Interviewer: The target is a Trm112p-like protein from Planctomycetota, with this sequence: MSQDDLLALIQCPITQQKLVYADQTLIEEINQRIEQNDVRDQQDQRVQAPLEGGLVSADGKFLYAIRGGIPTLVADRAIALVA

The starting nanobody, numbered sequentially along its chain, is: DVQLVESGGGLVQAGGSLRVSCAASGRTSSINVMGWFRQAPGKEREFVAAINWYGDTTYYADSVKGRFTISRDSAKNTVYLQMNSLKPEDTAVYYCAAGKLILDSDIPRADKYDYWGQGTQVTVSS

Designer: All structures and effects here come from comparing computed models, and none is measured.

Interviewer: What does L103V/D104L, in the binder's CDR3, do?

Designer: Predicted affinity rises, making this the working design. L104 keeps the backbone hydrogen bond and packing with target A80 and adds packing on V82, plausibly because leucine suits these nonpolar neighbors better than aspartate. V103 gives up the packing on target I30 and V39. Binder I102 gains packing on target E29 and a backbone hydrogen bond with V82, although binder V33, Y59 and L101 lose packing.

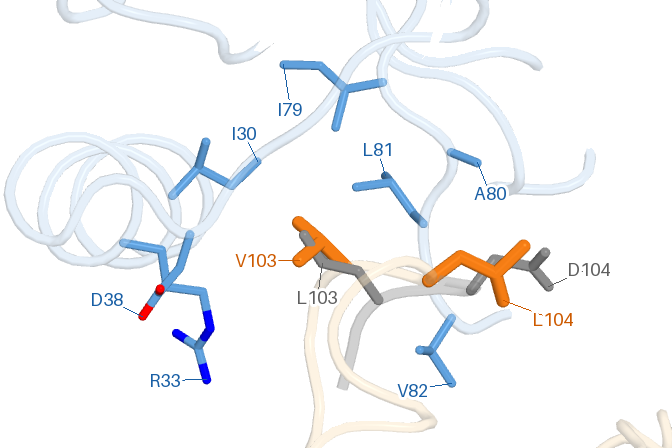
L103V/D104L near target I30, A80 and V82, with old side chains gray, new ones orange and target residues blue. Throughout, dashed lines are the polar contacts of just the one model drawn; the text follows the consensus of the predictions, so the two can differ.

Interviewer: What about N52S/D106E?

Designer: It ranks far lower, and no reliable binding arrangement emerges. In the working design, N52 in CDR2 hydrogen-bonds to the backbone of target A83, and D106 in CDR3 forms a salt bridge with target R33. Glutamate keeps the charge, so reach may matter, but either mutation could be responsible.

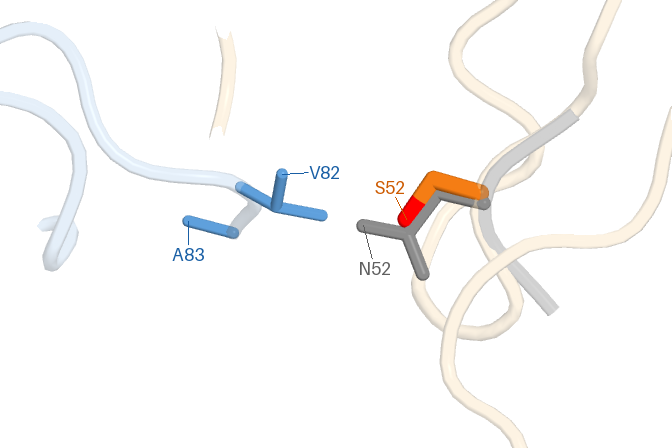
N52S laid onto the earlier pose, beside target V82 and A83.

Interviewer: And N52A/S105Y?

Designer: The predicted effect is negative. Alanine cannot make the side-chain hydrogen bond to target A83 and only grazes V82. In CDR3, Y105 trades serine's hydrogen bond to the target D38 backbone for packing on R40. Binder Y54 gains packing on A83, while I102 loses it on E29. The new packing apparently does not repay the losses.

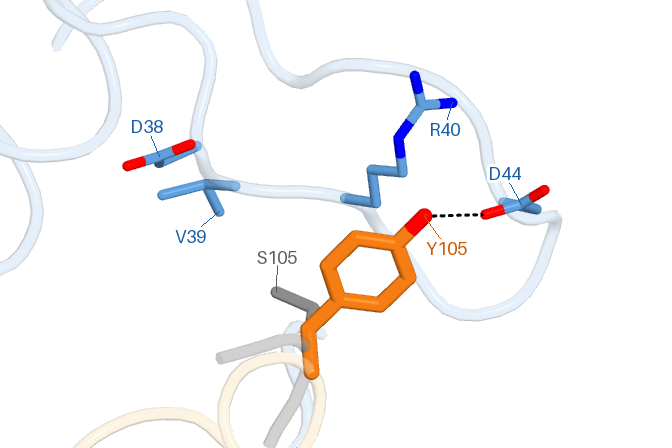
S105Y near target D38, V39 and R40.

Interviewer: How does L104V/K112R fare?

Designer: It is favored by the calculation and becomes the working design. V104 retains its contacts with target A80 and V82 and adds L81; valine's preference for an extended backbone may help. R112, in CDR3, keeps lysine's salt bridge to target D38 and hydrogen bond to Q36, and lies against R33 despite their shared charge. Binder S105 also gains packing and a hydrogen bond with target R40. Neither mutation can take the credit alone.

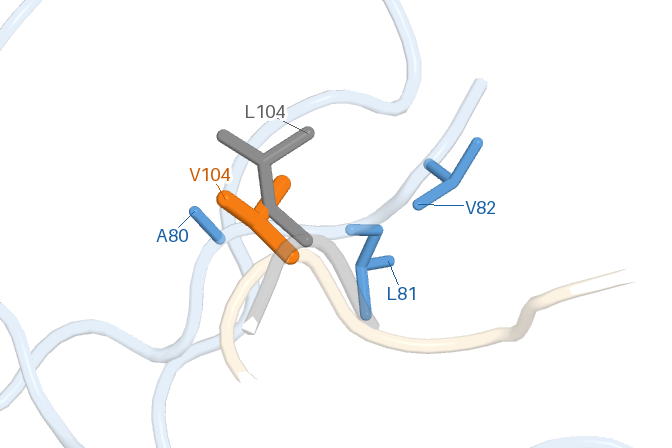
L104V beside target A80, L81 and V82.

Interviewer: What happens with S105Q/I107A?

Designer: Predicted affinity falls. Q105 preserves serine's contacts with target R40 but drops the hydrogen bond to the D38 backbone. Shortening I107, also in CDR3, removes its packing on target V82, probably because alanine cannot reach that far.

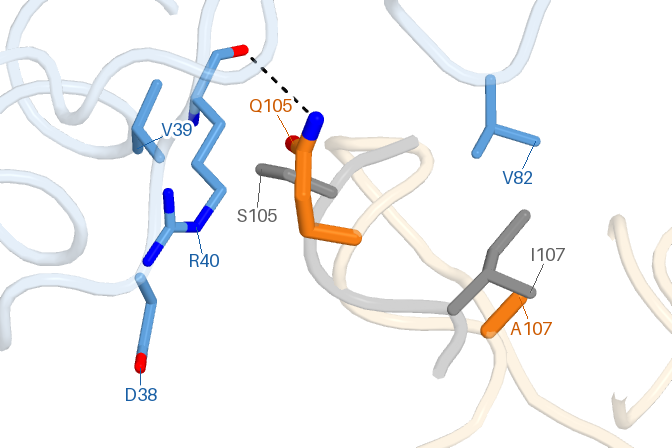
S105Q/I107A with target D38, R40 and V82.

Interviewer: And S105F/I107L at those same positions?

Designer: That is far inferior by the score, and the binder has no dependable placement. Phenylalanine lacks the hydroxyl that S105 offers the backbone of target D38 and R40. Leucine stays hydrophobic but branches differently from isoleucine, which might spoil the fit against target V82.

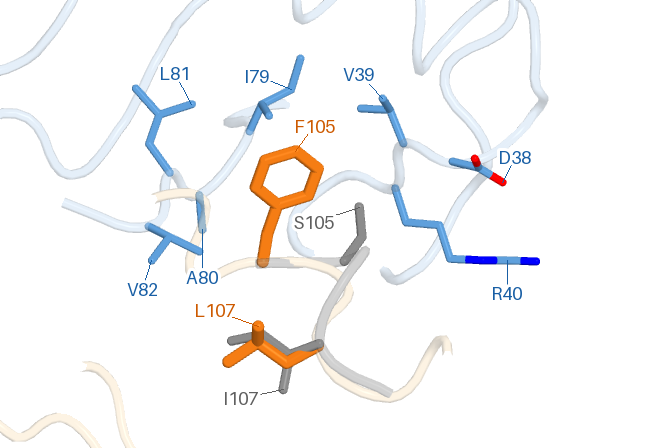
S105F/I107L laid onto the earlier pose, near target D38, R40 and V82.

Interviewer: What does L101F/V103T give?

Designer: The calculation strongly disfavors it and leaves the complex uncertain. In the working design, CDR3 residue L101 only brushes target V82, while V103 packs on I79. Threonine puts a hydroxyl into that nonpolar contact, and phenylalanine may crowd the binder's loop, though both explanations are conjecture.

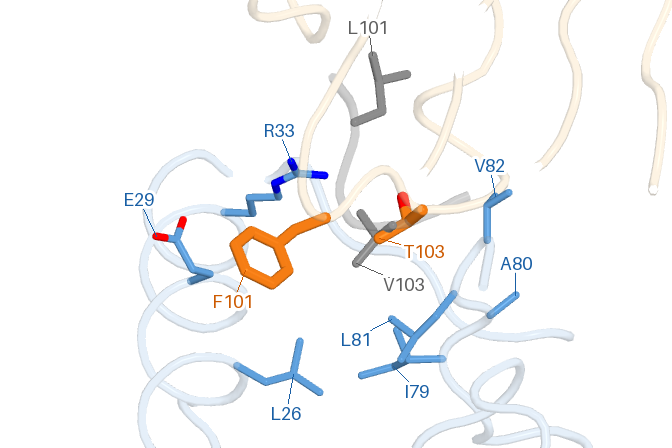
L101F/V103T near target I79 and V82.

Interviewer: How about S105R/R112G?

Designer: Predicted affinity falls sharply, with no trustworthy pose. Glycine removes the side chain that pairs with target D38 and hydrogen-bonds to Q36. Arginine at 105 would also bring a positive charge close to target R40, where serine sat, so repulsion could contribute.

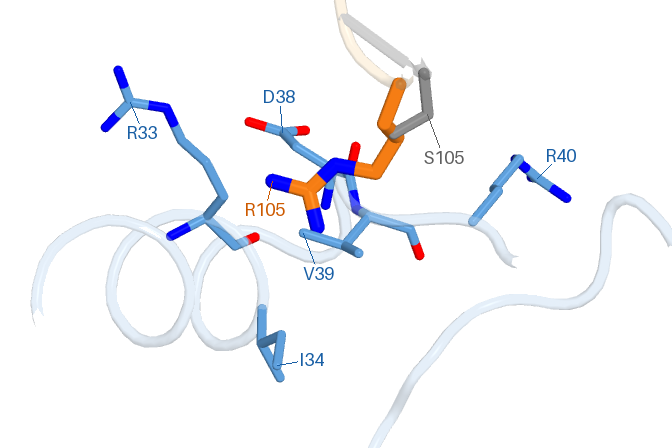
S105R laid onto the earlier pose, near target R33, D38 and R40.

Interviewer: What is the result for R109N/R112W?

Designer: This design ranks much lower. Both CDR3 arginines formed salt bridges with target D38. Now N109 makes no lasting contact and W112 merely skims target R33. The binder shifts, and S105 loses its contacts with target R40. That suggests the charge pairing helps position the loop.

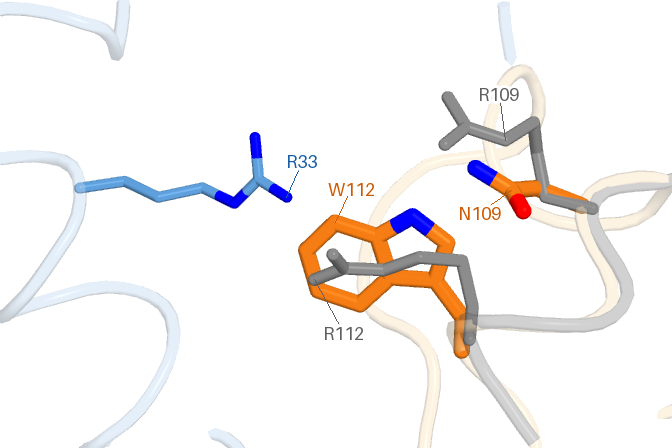
R109N/R112W near target R33, with the old binder laid onto the new pose.

Interviewer: And V33Y/R112Y?

Designer: The predicted effect is strongly negative, and the binder's position is unresolved. Tyrosine cannot replace the salt bridge from R112 to target D38. Binder V33, in CDR1, had only slight contact with target V82, so its contacts say little about what a large ring does there.

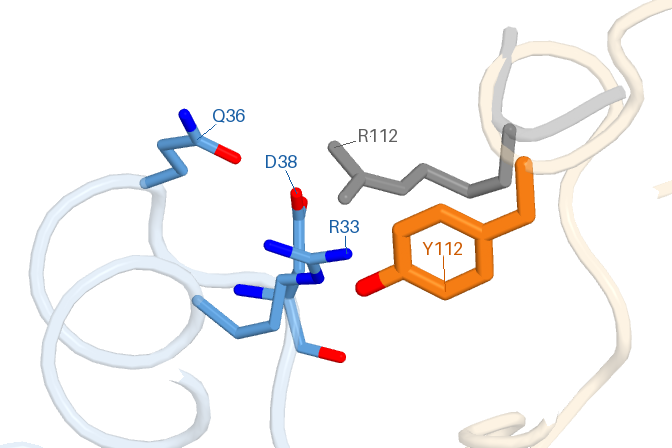
R112Y laid onto the earlier pose, beside target R33, Q36 and D38.

Interviewer: What comes of R109P/R112P?

Designer: It is heavily disfavored by the calculation, which settles on no clear complex. Both positive partners of target D38 disappear. Proline also restricts the backbone and lacks an amide hydrogen, so CDR3 may change shape as well.

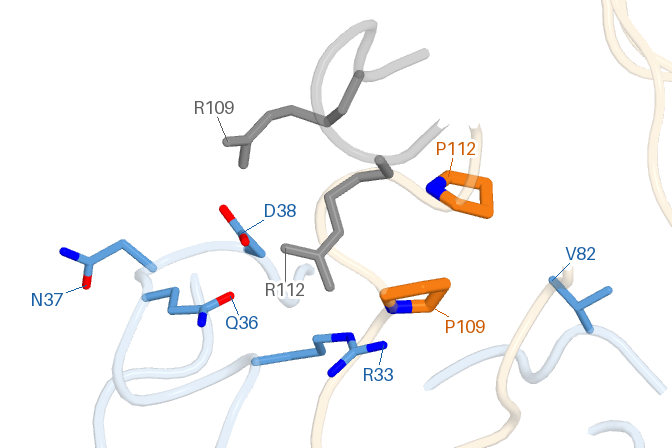
R109P/R112P laid onto the earlier pose, near target R33, Q36 and D38.

Interviewer: Where does S105G/D106N land?

Designer: It ranks far lower than the working design, without a credible pose. Asparagine is about the size of aspartate but neutral, so it cannot form the salt bridge with target R33. Glycine removes serine's hydroxyl, a partner for the target D38 and R40 backbone, and may loosen the loop.

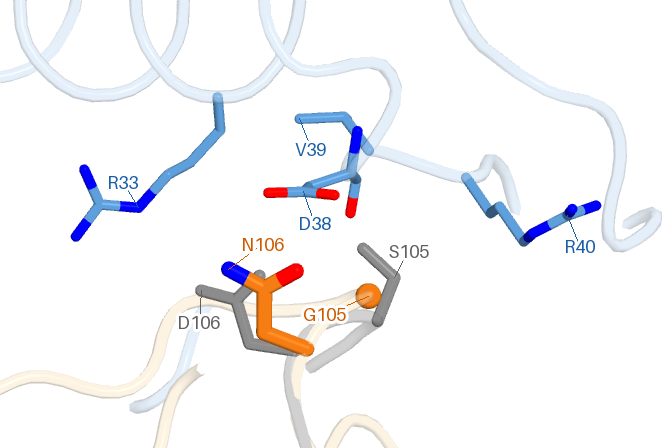
S105G/D106N laid onto the earlier pose, near target R33, D38 and R40.

Interviewer: What about N32D/I102N?

Designer: Predicted affinity drops steeply. N102 keeps the backbone hydrogen bond with target V82 and even adds a hydrogen bond to E29, while D32 in CDR1 loses asparagine's faint contact with V82. The contacts do not explain so large a fall. A polar side chain may be costly near target L26 and I30.

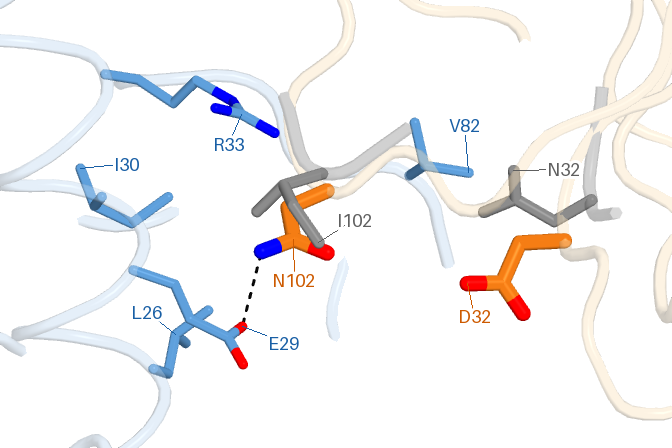
N32D/I102N with target L26, E29, I30 and V82.

Interviewer: How does S105D/D106Y do?

Designer: It is much inferior by the score, and no convincing arrangement appears. Tyrosine removes the charge that pairs with target R33. Aspartate at 105 evidently does not compensate, and it might be repelled by target D38, whose backbone the serine contacted.

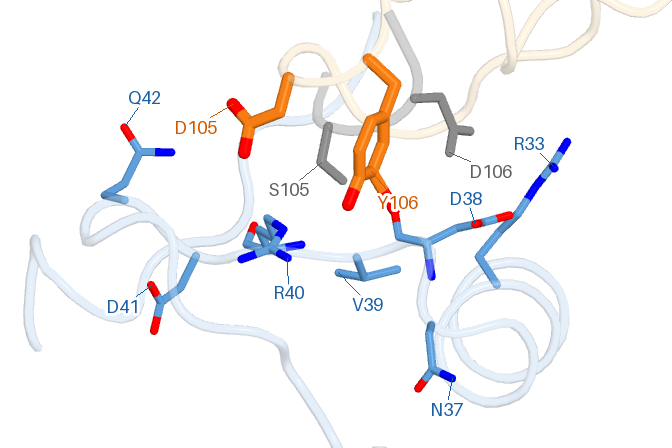
S105D/D106Y near target R33, D38 and R40.

Interviewer: And L101K/D106Q?

Designer: The calculation strongly disfavors this pair and cannot place the binder with confidence. Glutamine forfeits the salt bridge to target R33, while lysine puts a charge where leucine lightly touched target V82. Every design that changes D106 ranks far lower, though always with a second mutation present.

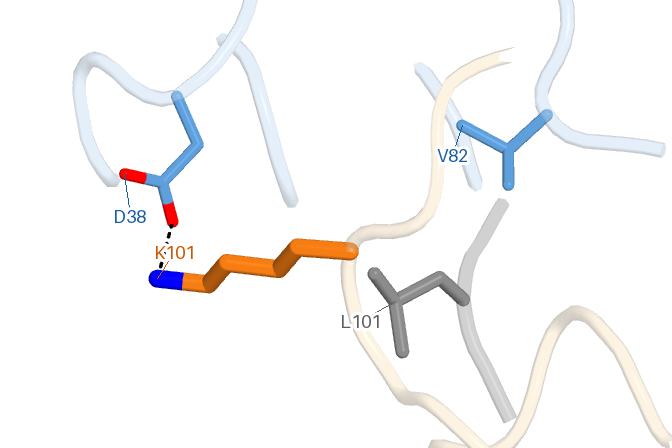
L101K with target D38 and V82.

Interviewer: What does L101F/S105Y do?

Designer: Its predicted effect is very negative, and the pose is unreliable. Rings replace a leucine that grazed target V82 and a serine that hydrogen-bonded to D38 and R40. S105Y allowed a pose in an earlier background, whereas neither design with L101F has one. That casts suspicion on phenylalanine without isolating it.

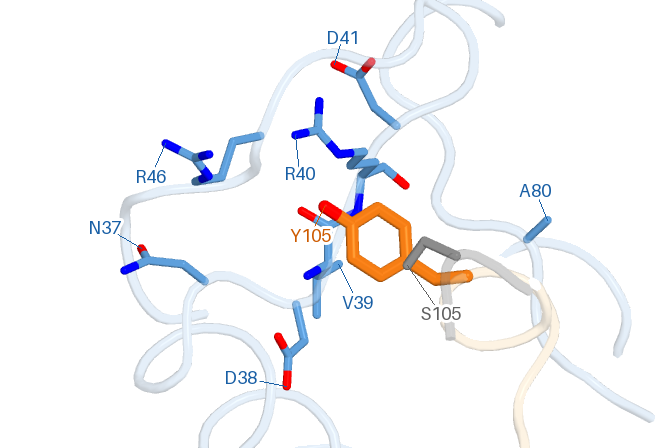
S105Y laid onto the earlier pose, near target D38, V39 and R40.

Interviewer: What happens with I102L/V103L?

Designer: Predicted affinity rises, and this becomes the working design. L102 keeps the backbone hydrogen bond with target V82 and adds packing on E29 and I30 in the helix. Position 103 returns to leucine, trading target I79 for R33 and V39. The leucines probably reach these surfaces better. Binder T57 gains a hydrogen bond to target K61, while S105 loses its contacts with D38 and R40, so those appear dispensable.

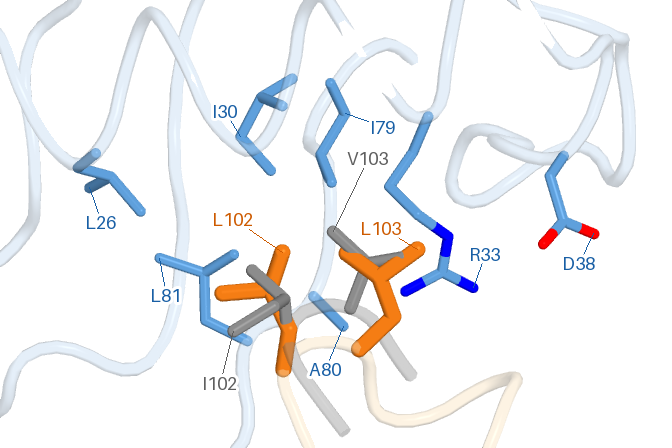
I102L/V103L among target I30, R33 and I79.

Interviewer: Which design is best overall?

Designer: That one, which differs from the start by I102L/D104V/K112R. It ranks far higher than the starting nanobody, and its interface is predicted with confidence. Its sequence is: DVQLVESGGGLVQAGGSLRVSCAASGRTSSINVMGWFRQAPGKEREFVAAINWYGDTTYYADSVKGRFTISRDSAKNTVYLQMNSLKPEDTAVYYCAAGKLLLVSDIPRADRYDYWGQGTQVTVSS

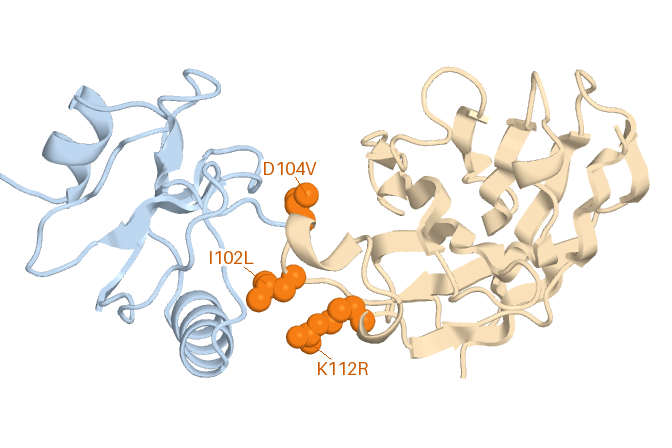
The final complex, with the target pale blue, the binder pale orange and side chains that differ from the start as orange spheres.

Interviewer: So what does this target want from a binder?

Designer: The predictions favor a CDR3 that combines backbone pairing, aliphatic packing and complementary charges. Binder positions 102 and 104 hydrogen-bond through their backbones to target V82 and A80. Leucines at 102 and 103 cover target E29, I30, R33 and V39, valine at 104 rests on A80 through V82, and isoleucine at 107 meets V82.

Around that core, the models favor aspartate at 106 for target R33 and arginines at 109 and 112 for target D38. In CDR2, N52 hydrogen-bonds to target A83 and T57 to K61.

The predictions argue against removing those charges, putting polar side chains at 102 or 103, or replacing L101 or I107. Serine is the safest choice at 105, even though its contacts come and go. Because the mutations come in pairs, these preferences for individual positions remain inferences.